The target is a phosphohistidine phosphatase from Bacteroidota, or possibly one domain of it: MKTLYLVRHAKSSWKDTSLRDRDRPLNKRGKRDAPRMAEFLKEKMACPDTFISSPSRRTQDTAVNFLHAFGLLKSDLKLEEGLFHGDERDIESVIHSLSNDHQSAVLFIHNPGITDYANELTNEDIFNIPTSGVVGIQLETDDWKQINQCRAKKLFYYYPKGLDLPTL

The starting design is an 86-residue minibinder: HRRRSRRSRRLREIRKRLARLALAFQERAREERRRRRRRRGEEDEEDEEEEEEEEEELTKKELLRFVAEKSGLSPEFVALFDVDGI

Here is the predicted structure of the unmutated complex.
């Protein structure tokens, strides 16, 4: 059994339009949502064996909140260039490179790749995963290279506004 | 799990196209930006939050208009894809 968590970065700032896309920081909403989601999900999941992020500032800043919630440091975060605006095939390629000694992984990535890949793996039809949204996926395999061919089950899907609503 | 509906494939294509347009908007805005003094204001957190939200709303409207125009889709439909959250 492998467990995969997919996280869309928290909301980023458009305040400084001179910055490159990869350098945009979180905005104030994102700085609130990311720690809130991290603390909530700490109660719903075991600490991932590995934390992997797109190299963008917004994905790294989001990931640090999750690392801190699990008592880890930014130095425990691995960066993968292929995740920067990666599509389903780019995301899959990173997962295929994971050590099978890791039973779980969390990836901090971008839309639309996260929505498209989550739907592909789980056969769900999520319209759009919002910022700070998190999908947990159980994979019926012992080999990360077999994820395209194994059964997958959505364990959960959470996002900030969904936590505020009384209905699920 | 190879059997995705034609509707699912169409939505996936739309998501990818809209995302590319949102990135193009950002690059155009960056290139059109003349050298501007960086804001170095040392305002309190509440004032900074209000300014940021106002700027984001204006940029969101411009982004949605740009993406809708380039894609040929209505602004209301484009808004469903959260293109301002790239």
């Amino acid at each position: 059994m492998k467990t995969l968590y997919l996280v869309r970065h928290a909301k980023s700032s458009w305040k400084d339009t001179s910055l490159r896309d990869r350098d945009r920081p979180l905005n104030k909403r994102g700085k609130r949502d990311a720690p809130r989601m991290a603390e909530f999900l700490k109660e719903k999941m075991a600490c991932p064996d590995t934390f992997i992020s797109s190299p963008s500032r917004r994905t790294q800043d989001t990931a640090v909140n999750f690392l801190h919630a699990f008592g880890l440091l930014k130095s425990d975060l691995k960066l993968e260039e292929g995740l920067f605006h990666g599509d389903e095939r780019d995301i899959e390629s990173v997962i295929h490179s994971l050590s099978n000694d890791h039973q779980s992984a969390v990836l901090f990535i971008h839309n639309p790749g996260i929505t498209d890949y989550a739907n592909e793996l789980t056969n769900e039809d999520i319209f759009n995963i919002p910022t700070s949204g998190v999908v947990g996926i159980q994979l019926e395999t012992d080999d990360w290279k077999q994820i395209n061919q194994c059964r997958a089950k959505k364990l959960f899907y959470y996002y900030p506004k969904g936590l505020d609503l009384p209905t699920l | 799990h190879r059997r995705r509906s034609r509707r699912s494939r169409r939505l996936r294509e739309i998501r990818k196209r809209l995302a590319r347009l949102a990135l193009a908007f950002q690059e155009r805005a960056r290139e059109e930006r003349r050298r501007r003094r960086r804001r170095r204001g040392e305002e309190d957190e509440e004032d900074e939050e209000e300014e940021e939200e106002e700027e984001e709303e204006l940029t969101k409207k411009e982004l949605l208009r740009f993406v809708a125009e380039k894609s040929g889709l209505s602004p209301e439909f484009v808004a469903l894809f959260d293109v301002d959250g790239i």

The binder's first helix lies across target residues E88, P112, D116 and F127, while its C-terminal tail reaches target R8, K11 and R58. Target W14 sits among several binder segments. All structures and binding effects here are computed predictions, not experimental findings. Each mutant is built on the reference, the best design so far, and compared with it.

The R15N, R39Q, E45L mutant is set against the starting design, and its predicted binding is far inferior. Binder R15, in the first helix, packs against target P112 and T115, forms a salt bridge with D116, and hydrogen-bonds to the backbone of I126 and F127. Asparagine lacks its reach and charge. Binder R39 and E45 have no lasting target contacts, making R15N the natural suspect, but the mutant cannot be placed reliably on the target.

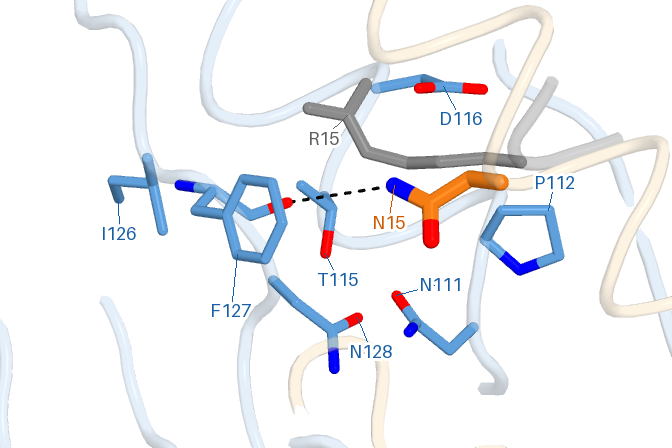
R15N near target P112, D116 and F127, with the old side chain gray, the new one orange and target residues blue. Dashes in these pictures mark polar contacts in a single prediction; the description keeps to bonds found in a majority of the models.

Predicted binding by the R15V, E49Y mutant trails far behind that of the reference. Valine is short and nonpolar, unable to supply the salt bridge or hydrogen bonds of R15. E49Y alters a loop residue that rests against target K28. With no trustworthy model of the complex, the two effects cannot be separated.

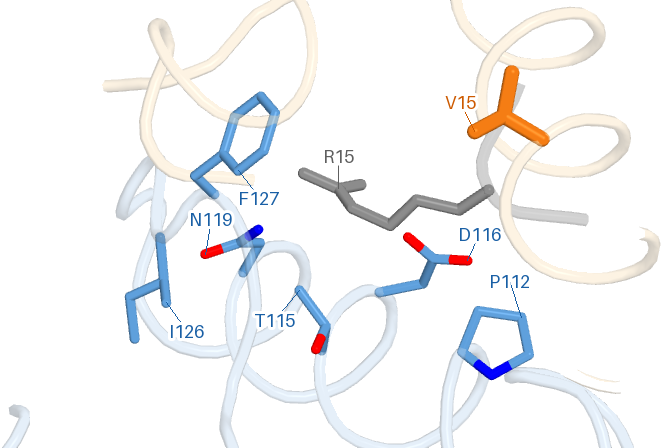
R15V laid onto the earlier design's pose, near target P112, D116 and F127.

One would expect the E52D, L80Q mutant to bind about as tightly as the reference. Loop residue E52 has no persistent contact, and aspartate only grazes target K15. In the third helix, glutamine lies against target F127 as leucine does, suggesting that this contact tolerates a polar side chain. Binder E56 adds a hydrogen bond to target S13, but the reference stands.

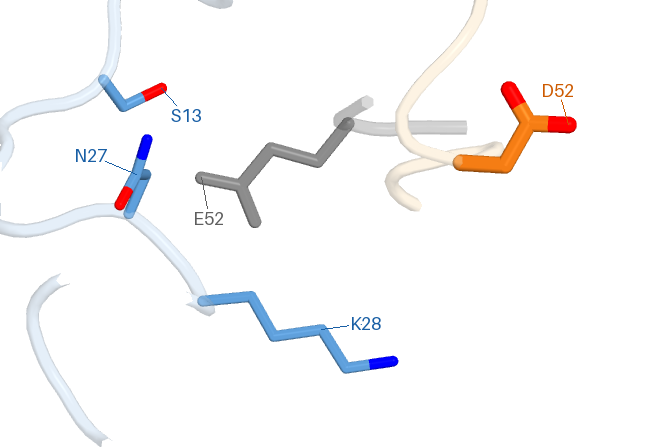
E52D with target S13, N27 and K28.

The sequence containing E49W and L80F is predicted to bind more loosely. Tryptophan gives up the contact of E49 with target K28 and merely brushes K15. Phenylalanine still meets target F127, and binder E56 comes to rest on target S13. The lost loop contact or the added bulk could be responsible; an aromatic partner for F127 brings no evident reward here.

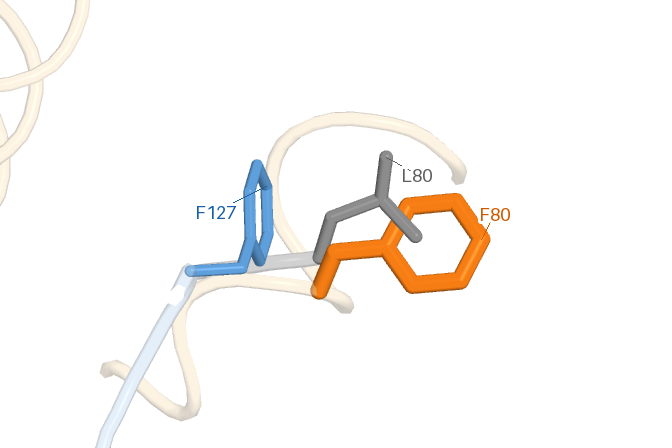
L80F beside target F127.

Basically, R15Y with L80R pushes predicted binding sharply downward. Tyrosine is large and can donate a hydrogen bond, but it offers target D116 no positive charge. L80R meanwhile puts a charge where leucine meets target F127. The mutant's position on the target is uncertain, so these explanations rest on chemistry alone.

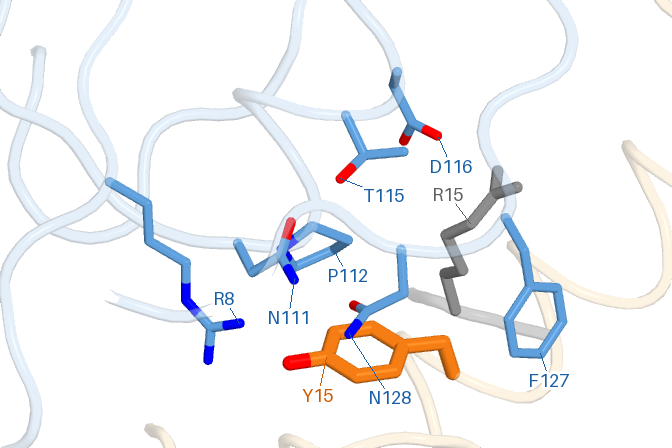
R15Y among target P112, T115, D116 and F127.

R33Q, E51L and G85D are evaluated together, and the computed call is favorable. In the tail, G85 offers only a backbone hydrogen bond to target R8. Aspartate keeps it and adds a salt bridge to target R24, hydrogen bonds to S12, and packing against K11, S12 and T131, a sensible fit for an acid in basic surroundings. Where binder R33 skims target T17 and S18, glutamine settles against S18 and bonds to its backbone. Position 51 has no regular contact either way, and binder E56 trades target N27 for W14. No single replacement can be credited, and all three enter the new reference.

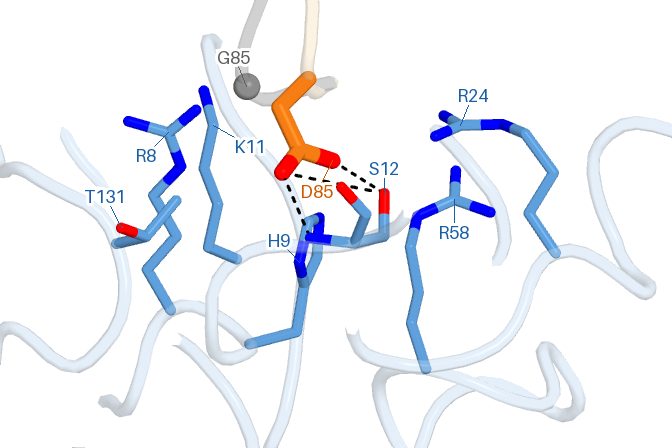
G85D among target R8, K11, S12, R24 and T131.

The R15L, R30L mutant is set against this reference, and its modelled binding proves much poorer. Leucine could mimic the greasy stem of R15, but not the tip that engages target D116 and the nearby backbone. Farther along the first helix, R30L changes a residue lying against target S18 and R20. No dependable binding arrangement emerges.

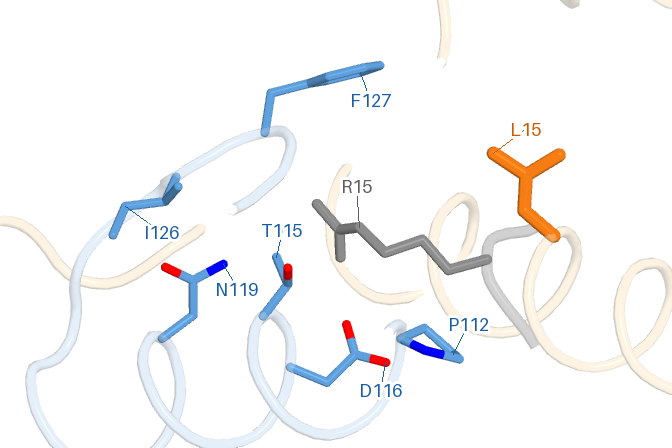
R15L laid onto the earlier design's pose, near target T115, D116 and I126.

Predicted binding by the E45G, T59L mutant surpasses that of the reference. Position 59, in the second helix, touches target W14 before and after, but leucine offers the indole ring more nonpolar surface than threonine. Position 45 stays clear of the target, though glycine may let its loop rearrange: binder E50 now lies against target K15, and L51 pairs with it backbone to backbone. Binder S8 also hydrogen-bonds to target D125. Either replacement could account for the gain, and both are carried forward.

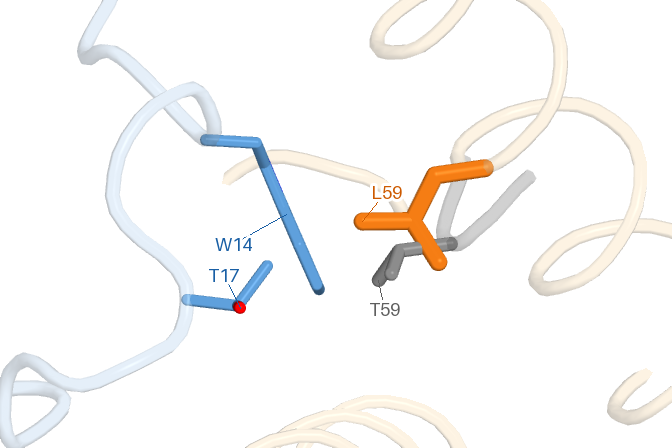
T59L beside target W14 and T17.

One would expect the R15L, D84G mutant to bind far more weakly than the updated reference. Besides losing the polar tip of R15, it removes the tail carboxylate that pairs with target K11. Glycine could still make the backbone hydrogen bond of D84 to target W14, but the complex is too uncertain to show whether it does.

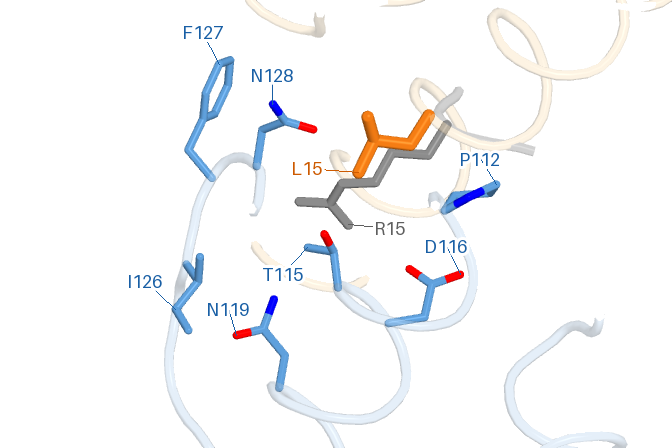
R15L with target P112, D116, I126 and F127.

The sequence containing R12K and R15L is predicted to bind much more loosely. Binder R12 forms a salt bridge with target E88 and packs on D116, and lysine at least preserves its charge. The mutant nonetheless has no reliable pose. Even this mild companion replacement leaves R15L faring badly, which strengthens the inference that position 15 needs arginine.

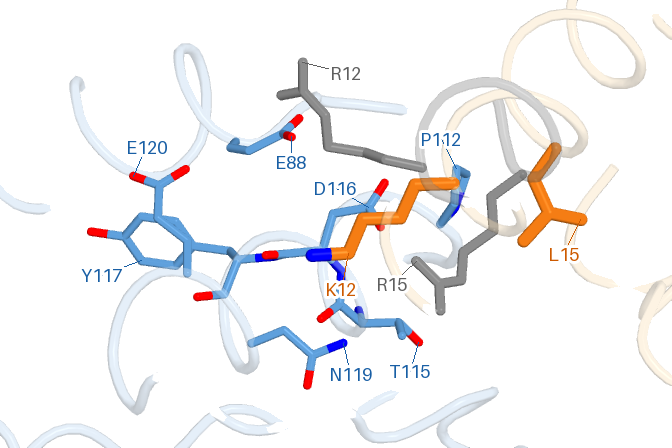
R15L and R12K laid onto the earlier design's pose, near target E88, P112 and D116.

Basically, the combination of R2Q, F77Y and L80I drives computed binding steeply down. Near the N-terminus, R2 lies against target E120, and glutamine removes a charge complementary to that acid. F77 has no sustained target contact, while L80 touches target F127. A new hydroxyl and a beta-branched side chain might disturb the third helix, but without a credible pose the cause stays open.

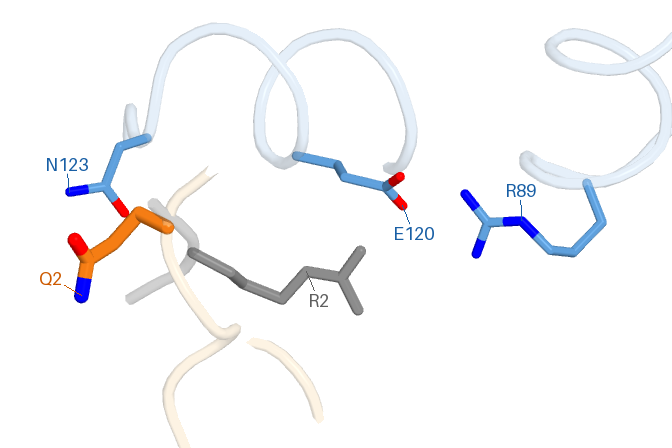
R2Q near target R89, E120 and N123.

L23H and F77M are evaluated as a pair, and the predicted call is strongly unfavorable. Binder L23 packs against target H85 from the first helix, and histidine makes that surface more polar. F77M could act indirectly, since F77 may support the binder's own fold. This mutant cannot be docked with confidence either, leaving both ideas untested.

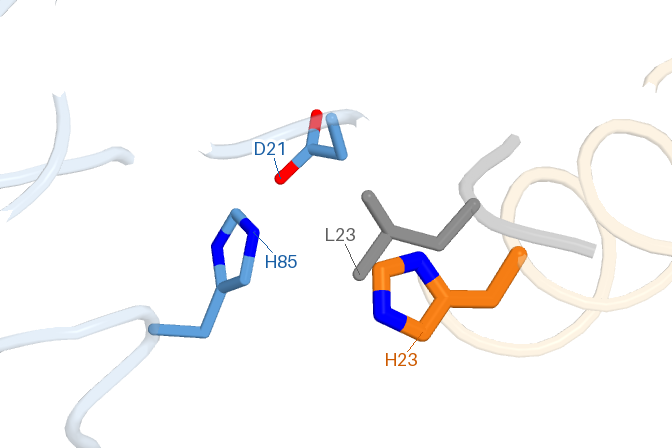
L23H laid onto the earlier design's pose, beside target D21 and H85.

The L80M, D85S mutant is set against the reference, and their predicted binding is practically indistinguishable. Methionine keeps the contact with target F127. Serine retains the hydrogen bonds to target R8 and S12 but gives up the salt bridges to K11 and R24. Meanwhile, binder Q26 bonds to target D21 and binder K60 reaches target W14. Either these gains compensate, or the charge at 85 matters less than its contacts suggest. The reference is kept.

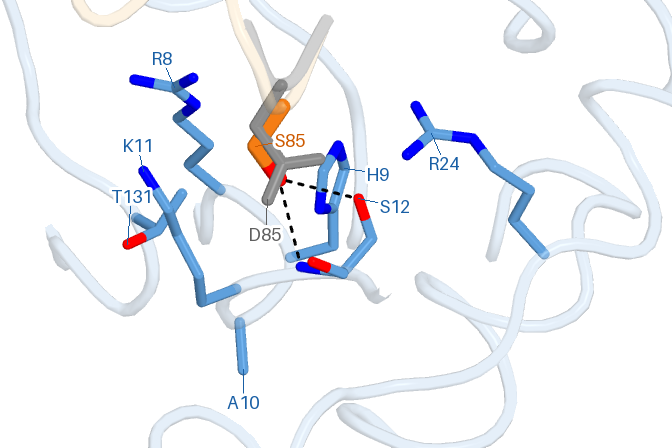
D85S among target R8, K11, S12 and R24.

Modelled binding by the L63A, D85G, I86L mutant resembles that of the reference. Alanine, in the second helix, still touches target W14. Glycine keeps only the backbone bond to target R8, and binder D84 loses its bridge to target K11, though it and binder K60 now pack on W14. The terminal leucine shifts from target H85 to N111 while preserving backbone hydrogen bonds to H9, R58 and H110. The tail's end thus seems to rely largely on its main chain, casting doubt on G85D as the source of the earlier gain. The reference is unchanged.

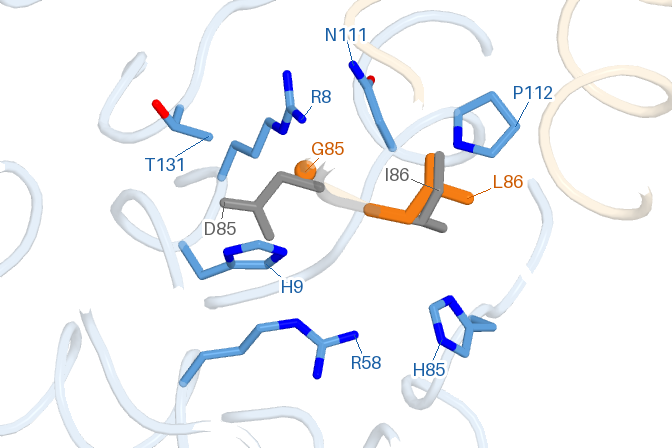
I86L and D85G near target R8, H9, R58, H85 and N111.

One would expect the F81N, D84W mutant to bind far less tightly than the reference. Asparagine still touches target F127 and adds a backbone hydrogen bond to N128, but it offers much less nonpolar surface than phenylalanine. Tryptophan hardly reaches target K11, losing both the salt bridge and the backbone bond to W14. Binder D85 also loses its bridge to K11. Poorer packing and lost charge pairing probably share the blame.

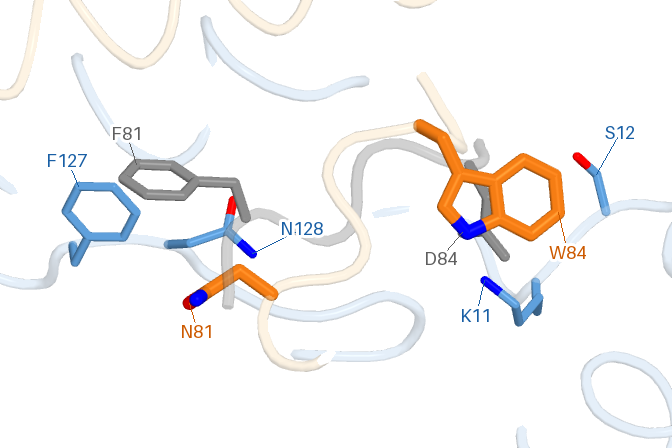
F81N and D84W near target K11 and F127, with the old binder laid onto the new pose.

The sequence containing R12I and L23Y is predicted to bind far more loosely. Isoleucine still rests on target D116 but cannot pair with E88. Tyrosine leaves target H85 and only grazes D21. Other first-helix contacts go too: binder S8 with target D125, binder L11 with target F127, and the bridge from binder K16 to target D116. This suggests a displaced helix, for which new contacts from binder R2 to target L121 and C150 do not make up.

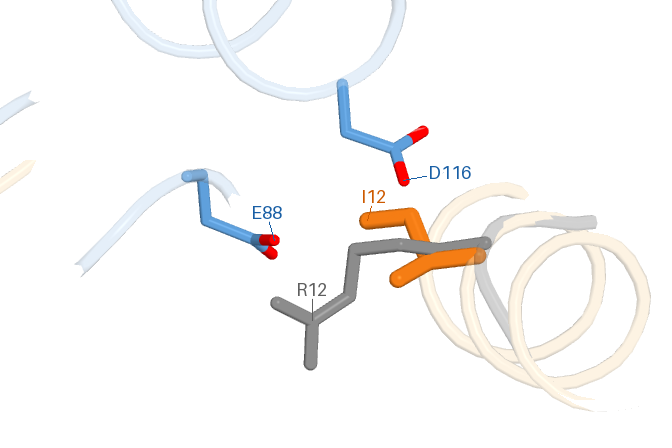
R12I beside target E88 and D116.

Basically, E50K with L63Q moves predicted binding nowhere. Lysine lies against target K15 as glutamate does, despite the reversed charge, so that contact is probably not electrostatic. Glutamine keeps the contact of L63 with target W14. Binder L51 gains target T17, binder D85 loses its bridge to target K11, and the reference stays.

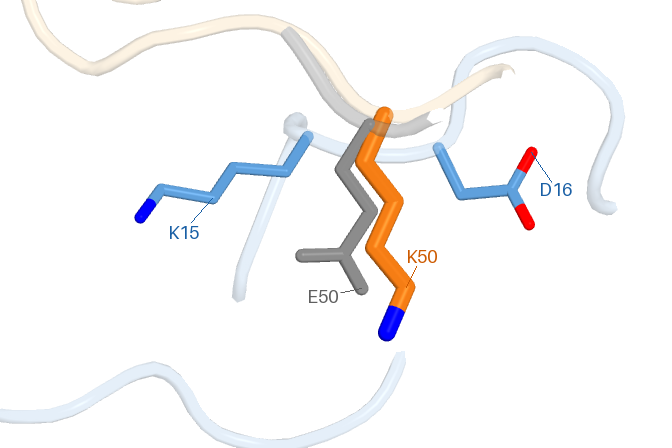
E50K beside target K15 and D16.

E50L and D84E are evaluated together, and the computed call is favorable. Leucine extends the loop's packing from target K15 to D16, plausibly helped by removing an acid near that aspartate. Glutamate keeps the salt bridge to target K11 and the backbone bond to W14, with a longer reach. Binder L51 gains target T17 and D85 gains target H9. Against this, salt bridges from binder D82 to target K11 and binder D85 to target R24 disappear, and binder E48 approaches the like-charged target D16. The contacts therefore explain the gain only in part. Both replacements are kept.

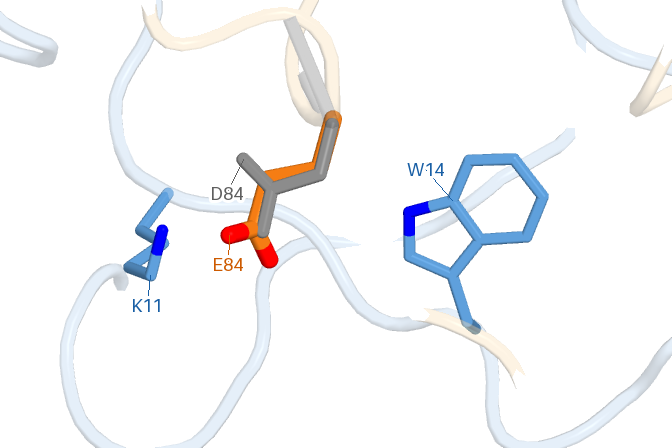
D84E with target K11 and W14.

This mutant is the best overall, with a confidently modelled interface and predicted binding far better than that of the start. It carries R33Q, E45G, E50L, E51L, T59L, D84E and G85D: HRRRSRRSRRLREIRKRLARLALAFQERAREEQRRRRRRRGEEDGEDEELLEEEEEELLKKELLRFVAEKSGLSPEFVALFDVEDI

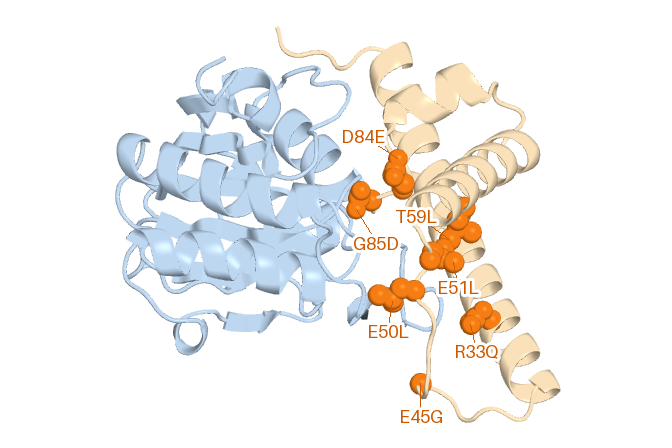
The final complex, target pale blue and binder pale orange, with side chains that differ from the start as orange spheres.

For this target, the predictions favor a first helix that presents positive charge to E88 and D116. Binder R15 appears central, joining packing, a salt bridge and backbone recognition; every mutant lacking it fares far worse, although it is never replaced alone. They also favor keeping binder R12 and K16 on that acidic patch, L23 against target H85, and F81 against target F127, with F77 left intact.

Around target W14 and K15, the preferred design has leucines at binder positions 50, 51 and 59, supported by a flexible loop. In the tail, the predictions favor an acid at 84 for target K11 and a main chain free to bond with target R8, H9, R58 and H110. Binder positions 63 and 85 are more forgiving, and 80 accepts leucine, methionine or glutamine. The replacements to avoid, on this computed evidence, strip the charge from positions 12, 15 or 84, or put aromatic rings at 23, 49 or 80.